Designing a minibinder against a bacterial phosphoesterase

How does a small protein hold on to a surface where exposed backbone, nonpolar side chains and charges lie side by side? That is the problem posed by this site on a bacterial phosphoesterase: covering the oily parts means displacing water from their polar neighbours too. Every structure and effect we discuss comes from a computer model's assessment of the interface, not from measurement.

Here is the target: MKIFVISDIHGKLPALETARQRAEEEQPDLVVCCGDFLNHGPRNGIPEGYDPPGTAALLNRFFTDRLLCVRGNCDSEVDQMLLDFPCLQESAAAGIPAKNGTVTRIFFHHGHKEFPAPPGCVVVSGHTHIPLAEWRGGTVFLNPGSISIPKGGSPASYAVLYSGKEQGLEIEVKPLDGRGGAFLRLSVP

Here is the starting binder: MRRDFELELSRVRTFRGRTTYLYDIYDRDSNEYLGAAIFDDEGNLIALSFDGDSYEDLEELFDYFRR

Structure prediction before any mutation:
């Protein structure tokens, strides 16, 4: 099982077009977006290629059949009026089974609110626009970065989570432009 | 959370010979939309979303729908 994760689109249509191409190459079973779909956000300025209606149309056309999402701090009822899938839920979860039948639990939230999590799981967030994959205690924290407005000198990026060869799962964060392969990797046992 | 839920099939999607079933989740008493549950074609719950702010809410739903 493979999950394709993006975040912080902020209405940048060209970035979403590229993400669609990456998703077609990755062949995921599930797509998750960690929020901030359409609005540029008052702290970000207007990204080049900003097109909220076009971004919504692309989301509705190519992502609705496998998309799960959580609400970001820039998402409101106006954004929901444009999207054919519910985009305002505060949290989401998935399970990735390994070949040995063990299931790794994954929780998704945007990251603008606290989300306390138990050890032994993966917590995925966006909001910061900075990709990361690291252990904090017994919990793995993942941020796919922003496909649109990368920060902290990072590239625009996305993440994939997939079943480990025997147990657990694998995490990769990859540049959106497709060059150089994963620049963050983490194995969860 | 101790709610009675109602599931309503919303979407059926097939990709590379695999079918997933998306159900909308409603509170049975209030009819409030609460989120979505996704099952594979073997009936396993693979993902869900929920209008709650804690992992405990999500774990309760996984346990509820796994039966």
């Amino acid at each position: 099982m493979k999950i394709f994760v993006i975040s912080d689109i902020h209405g940048k249509l060209p970035a979403l077009e590229t993400a669609r191409q990456r998703a077609e190459e990755e062949q995921p079973d599930l797509v998750v977006c960690c929020g901030d779909f359409l609005n540029h956000g008052p702290r970000n300025g207007i990204p080049e290629g900003y097109d909220p209606p076009g971004t919504a149309a692309l989301l509705n056309r190519f992502f609705t059949d496998r998309l799960l999402c959580v609400r970001g701090n820039c998402d409101s009822e106006v954004d929901q009026m444009l999207l054919d899938f519910p985009c305002l839920q505060e949290s989401a979860a998935a399970g990735i089974p390994a070949k040995n039948g063990t299931v790794t639990r994954i929780f998704f939230h945007h990251g603008h609110k606290e989300f306390p999590a138990p050890p032994g799981c993966v917590v995925v967030s966006g909001h910061t626009h900075i990709p990361l994959a690291e252990w904090r205690g017994g919990t793995v924290f993942l941020n796919p970065g922003s496909i649109s407005i990368p920060k902290g000198g990072s590239p625009a990026s996305y993440a994939v989570l997939y079943s480990g060869k025997e147990q657990g799962l694998e995490i990769e964060v990859k540049p959106l432009d497709g060059r150089g392969g994963a620049f963050l990797r983490l194995s969860v046992p | 959370m101790r709610r009675d839920f109602e599931l309503e099939l919303s979407r059926v999607r097939t990709f590379r010979g695999r079918t997933t079933y998306l159900y909308d989740i409603y509170d049975r008493d209030s009819n409030e939309y609460l989120g979505a549950a996704i099952f594979d074609d073997e009936g396993n719950l693979i993902a869900l979303s929920f209008d709650g702010d804690s992992y405990e809410d999500l774990e309760e739903l996984f346990d509820y729908f796994r039966r």

The binder's fourth strand pairs with target residues Glu90 to Gly95, and its helix lies over target Phe107. We compare each design with the best so far, the reference, beginning with this starting binder. Substituted residues always belong to the binder, and the partners they contact belong to the target.

1. We begin with Arg16 to Ala, Phe50 to Leu and Glu59 to Lys. Arg16 hydrogen-bonds to target Gln27, Phe50 pairs with the backbone of Glu90 and Ser91, and Glu59 forms a salt bridge with Arg105. The result is a predicted loss. No reliable binding arrangement emerges, though lysine near Arg105 could plausibly be repelled.

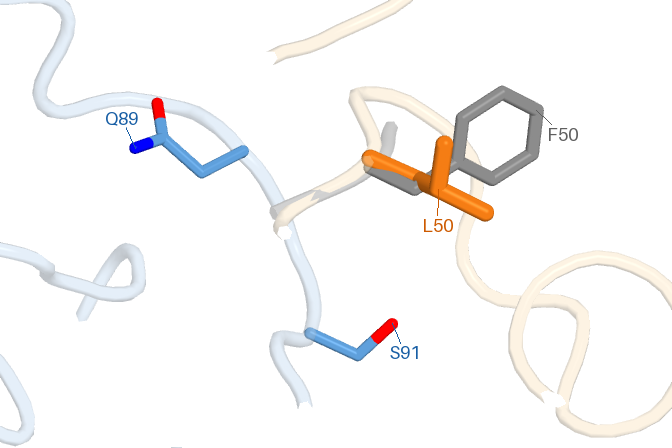
Phe50 to Leu near target Gln89 and Ser91, with the old side chain gray, the new one orange and target residues blue. In every panel, a dashed line is a polar contact in that particular model; the discussion ignores those that don't recur across predictions.

2. Next come Phe15 to Tyr and Tyr55 to Ala. Phe15 rests against target Gln27 and Arg66, while Tyr55, on the helix, covers Phe107 and the loop from Phe115 to Pro118. The pair is predicted to stabilize the complex and gives us a new reference. Tyr15 keeps Gln27, and Ala55 gains a backbone hydrogen bond with Pro116, perhaps because a smaller side chain lets the helix approach.

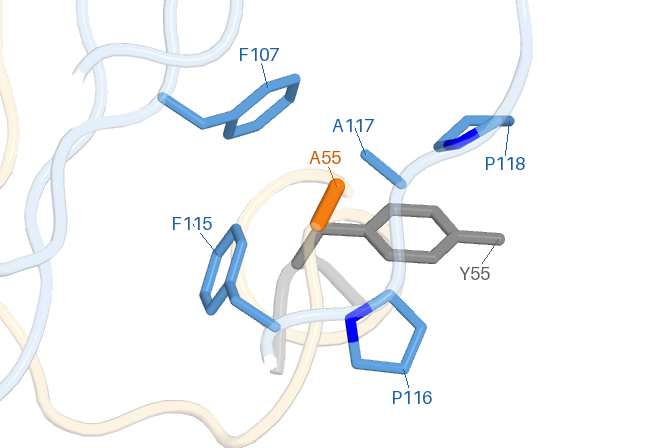
Tyr55 to Ala beside target Phe107 and Phe115 to Pro118.

3. On the fourth strand, we try Ser49 to Thr and Phe50 to His, where the old residues meet target Leu68 and Ser91 respectively. This is expected to reduce affinity. Thr49 adds Gln89 and Ala92, and His50 pairs with Glu90 as well as Ser91, so the contacts do not explain the loss.

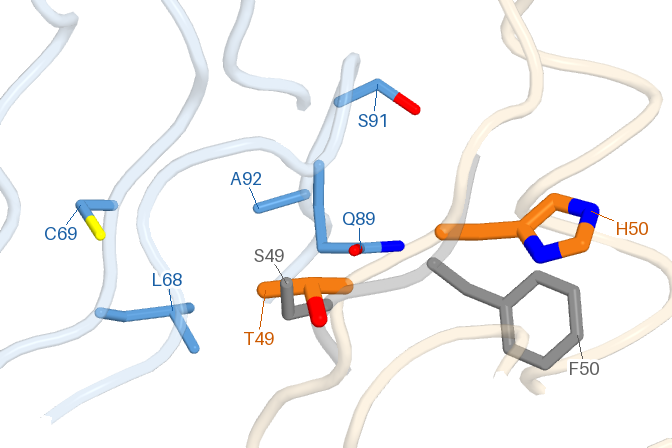
Ser49 to Thr and Phe50 to His near target Leu68, Gln89, Ser91 and Ala92.

4. Now Phe50 to His comes with Leu48 to Ala and Asp51 to Asn. Leu48 and Phe50 bond to the target backbone at Ala93 and Ser91, and Asp51 sits against Glu90. By the model, this design is more likely to bind, and it becomes the reference. Strand pairing extends to Glu90, and Asn51 hydrogen-bonds to Gln89. Removing a negative charge beside Glu90 may contribute.

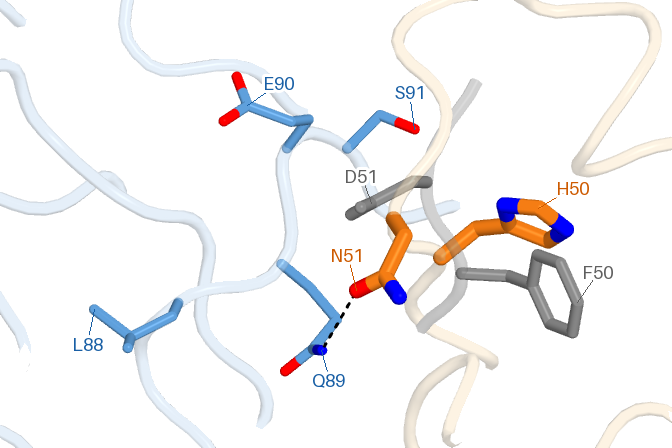
Phe50 to His and Asp51 to Asn beside target Gln89, Glu90 and Ser91.

5. Consider Arg13 to Tyr, Leu22 to Ser and Phe62 to Tyr. Arg13 forms a salt bridge with target Asp65, Leu22 grazes Thr64, and Phe62 lies on Ala93 and Arg105. The predicted loss is large. The tyrosines hydrogen-bond to Arg66 and Gly95, but apparently cannot offset costs such as the missing salt bridge.

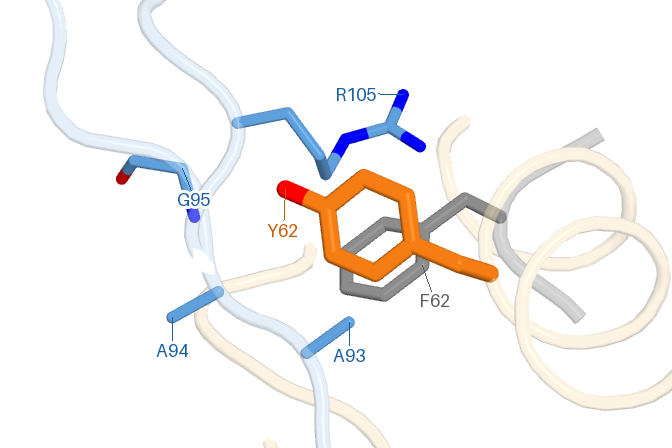
Phe62 to Tyr near target Ala93, Gly95 and Arg105.

6. Here we have Gly35 to Tyr, His50 to Gln and Asp53 to Ser. His50 pairs with the target strand, while Gly35 and Asp53 only brush the surface around Gln89 and Glu90. Predicted affinity is essentially unchanged, so the reference stands. Gln50 preserves the pairing, presumably because those bonds belong to the backbone.

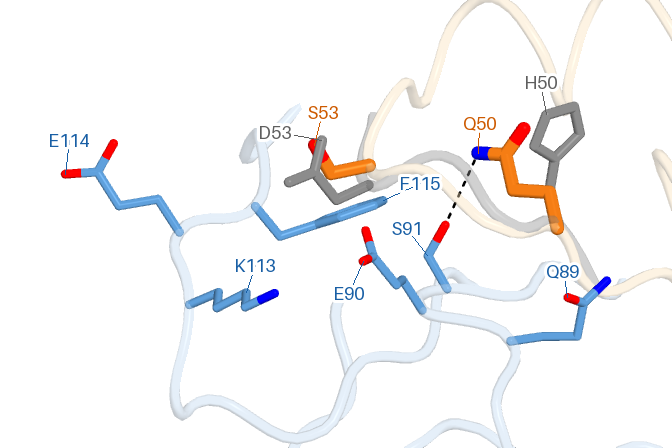
His50 to Gln and Asp53 to Ser near target Glu90, Ser91 and Glu114.

7. Take Tyr33 to Arg, Ile46 to Gln and His50 to Met. Tyr33 leans on target Pro86, Ile46 touches Met1 and bonds to Gly95, and His50 pairs with Glu90 and Ser91. These substitutions are predicted to destabilize the complex. Met50 still pairs, so the vanished Pro86 contact and Gly95 bond are likelier causes.

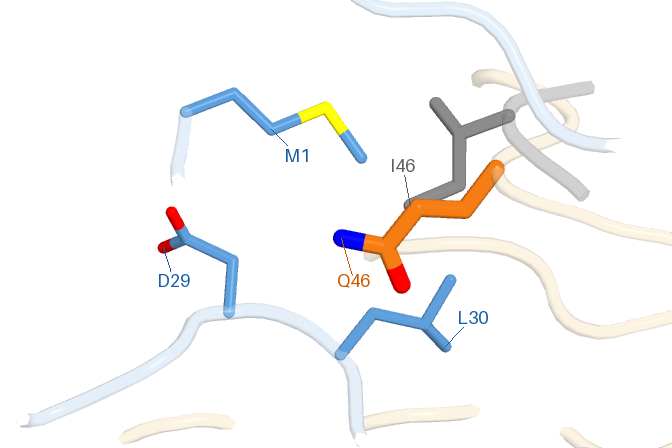
Ile46 to Gln near target Met1, Asp29 and Leu30.

8. We turn to Arg16 to Ser, Leu22 to Ala and Ser49 to Gln. Arg16 holds target Gln27, Leu22 skims Thr64, and Ser49 nestles among Leu68, Gln89 and Ala92. Affinity is expected to fall sharply. Gln49 keeps its neighbours, but the two shortened side chains lose theirs, which may account for part of the drop.

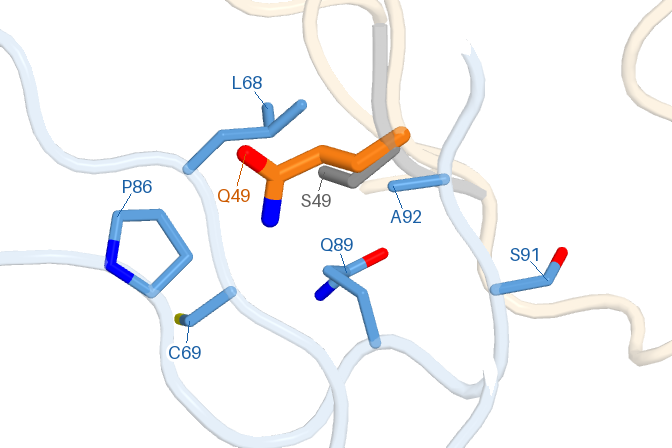
Ser49 to Gln among target Leu68, Gln89 and Ala92.

9. What about Leu22 to Gln, at the fringe of target Thr64, with Ser49 to Thr, against Leu68? The model makes this design less likely to bind. Thr49 retains serine's partners, Gln22 finds no lasting one, and binder Tyr33 leaves Pro86. Leucine may be supporting the binder's own sheet.

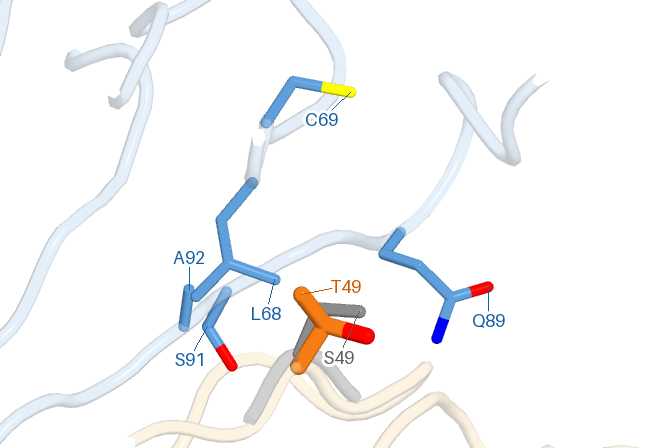
Ser49 to Thr among target Leu68, Gln89 and Ala92.

10. This design combines Tyr15 to Asn, Leu34 to Phe and Phe62 to His. The first two make glancing contacts around target Gln27 and Gln89, whereas Phe62 presses on Ala93 and Arg105. We get a large predicted loss. His62 scarcely reaches Ala93, suggesting that a smaller, polar ring covers this patch poorly.

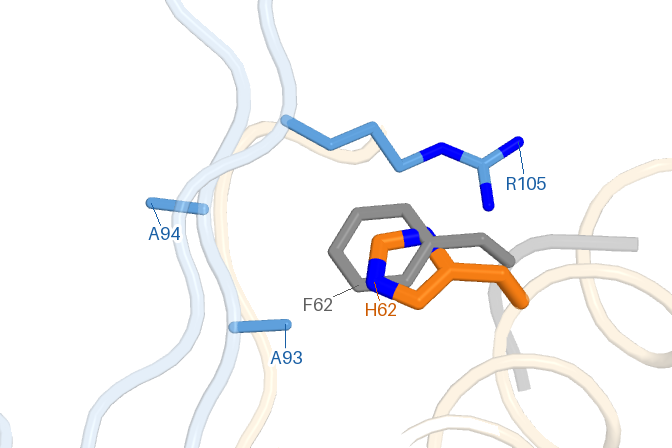
Phe62 to His near target Ala93, Ala94 and Arg105.

11. In the middle strands, we make Leu22 to Glu, Asp24 to His and Leu34 to Ala. The originals only graze target Thr64, Pro86 and Gln89 respectively. The complex is predicted to be strongly destabilized. His24 stays marginal, and the other two lose contact. Such faint contacts explain little, so removing two leucines may instead disturb the binder's fold.

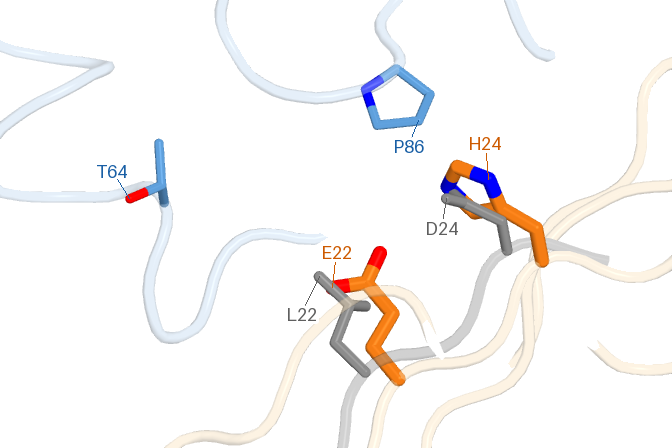
Asp24 to His and Leu22 to Glu near target Thr64 and Pro86.

12. Next are Arg11 to Asn, Ala48 to Gln and Glu59 to Gln. Arg11 lies along target Thr64 and Asp65, Ala48 pairs with Ala93, and Glu59 forms its salt bridge with Arg105. By the model, binding is much less likely. Asn11 hardly reaches Asp65, Gln59 makes only a hydrogen bond, and binder Phe62 leaves Ala93, possibly crowded by Gln48.

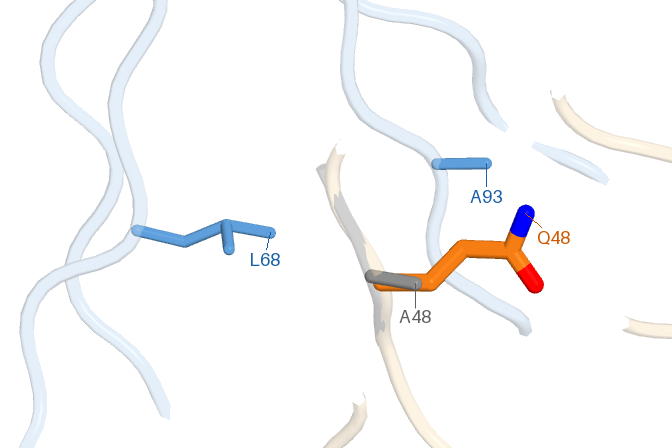
Ala48 to Gln near target Leu68 and Ala93.

13. Now try Phe5 to Tyr, Ala36 to Ile and Ser49 to Thr. Phe5 has no regular partner, Ala36 just reaches target Leu68 and Pro86, and Ser49 also borders Leu68. This design is expected to enhance affinity and becomes the reference. Ile36 settles against both residues, and binder Ile38 and Ala47 join it on Leu68, although Glu59 loses its salt bridge. Since Thr49 also appears in two losing designs, fuller nonpolar packing around Ile36 is the likelier explanation.

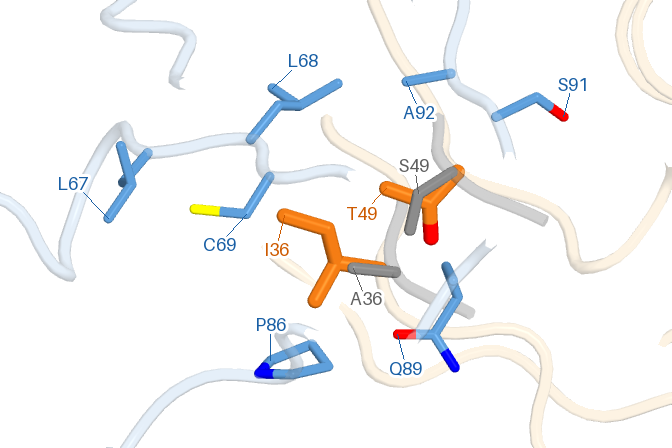
Ser49 to Thr and Ala36 to Ile around target Leu68, Pro86 and Gln89.

14. We move to Ile46 to Met, Ala47 to Leu and Phe62 to Ile. Ile46 bonds to target Gly95, Ala47 fits against Leu68 and Ala94, and Phe62 covers Ala93 and Arg105. A large predicted loss follows. The binder shifts: Met46 loses the backbone bond, Leu47 moves toward Ile3 and Leu30, and Ile62 meets Gly95 and Val103. Leucine may be too bulky for alanine's place.

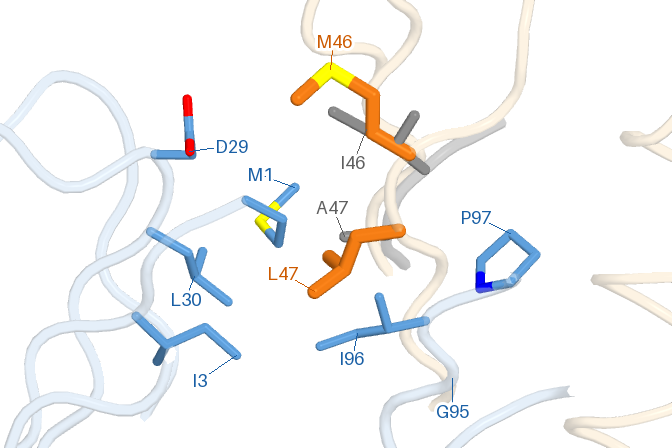
Ala47 to Leu and Ile46 to Met near target Met1, Ile3 and Leu30, with the old binder overlaid on the new arrangement.

15. Consider Thr14 to His and Arg18 to Lys. Thr14 has no consistent partner, and Arg18 forms a salt bridge with target Asp29. Predicted affinity stays about level, and we keep the reference. Neither new residue holds a contact, suggesting that this bridge is dispensable.

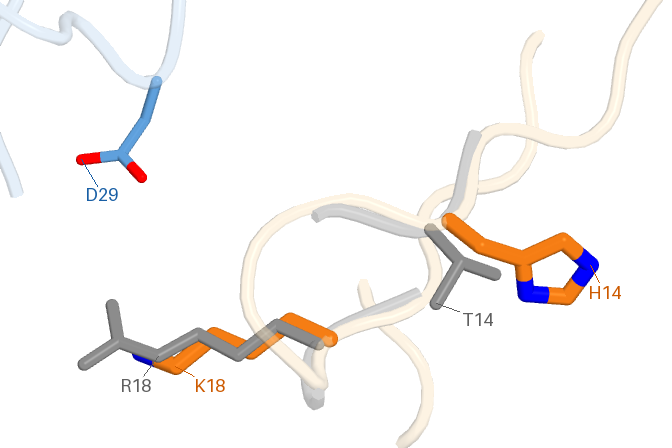
Arg18 to Lys and Thr14 to His, shown with target Asp29.

16. Here the substitutions are Arg16 to Asn and Gly35 to Arg. Arg16 hydrogen-bonds to target Gln27, and Gly35 lightly touches Pro86 and Gln89. They are expected to reduce affinity greatly. Arg35 merely brushes Gln89, Asn16 loses the hydrogen bond, and binder Ala55 loses its bond to Pro116. Asparagine is probably too short to replace arginine.

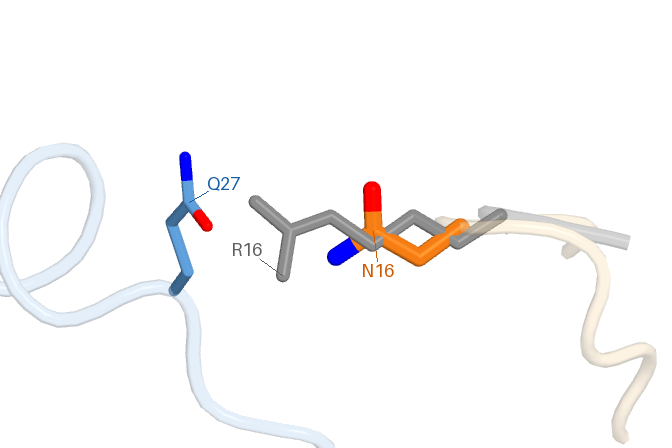
Arg16 to Asn beside target Gln27.

17. On the first strand, Val12 to Thr and Thr14 to His replace residues with no persistent target contact. There is no appreciable predicted change, and the reference remains. The new side chains also stay clear of the target, which probably explains the indifference.

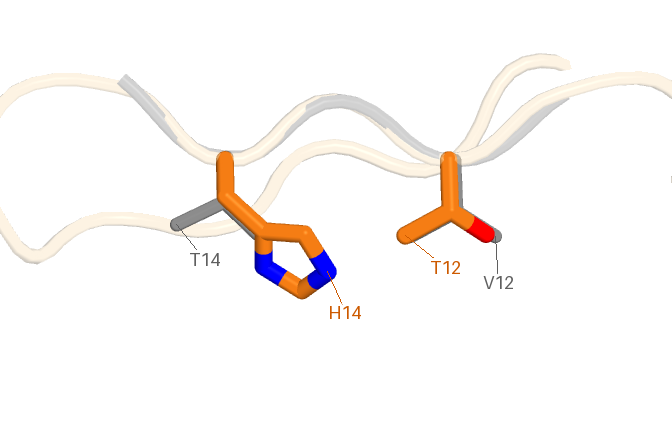
Val12 to Thr and Thr14 to His, with no target residue near enough to show.

The best overall is design 13, a large predicted gain over the start, with a confidently modelled interface. It carries Phe5 to Tyr, Phe15 to Tyr, Ala36 to Ile, Leu48 to Ala, Ser49 to Thr, Phe50 to His, Asp51 to Asn and Tyr55 to Ala.

Here is its sequence: MRRDYELELSRVRTYRGRTTYLYDIYDRDSNEYLGIAIFDDEGNLIAATHNGDSAEDLEELFDYFRR

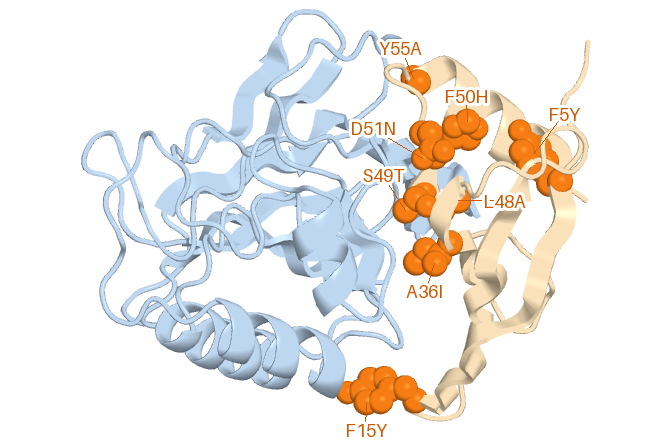
The final complex, with the target pale blue, the binder pale orange and side chains that differ from the start as orange spheres.

So what does this target want? Because substitutions come in groups, single-position preferences are inferences. The predictions favor unbroken backbone pairing between binder positions 46 to 50 and target Glu90 to Gly95, with isoleucine at 46, small residues at 47 and 48, and a neutral amide at 51. Position 50 accepts histidine or glutamine. Around that strand, they favor branched nonpolar side chains at 36 and 38 over target Leu68, a small residue at 55 beside Pro116, and phenylalanine at 62 against Ala93, alongside the unaltered binder Leu58. At the polar rim, they favor keeping arginines at 11, 13 and especially 16. They argue against crowding the paired strand, placing lysine opposite target Arg105, and giving up binder Leu22 or Leu34: these leucines hardly meet the target, yet every design that replaces either is a predicted loss.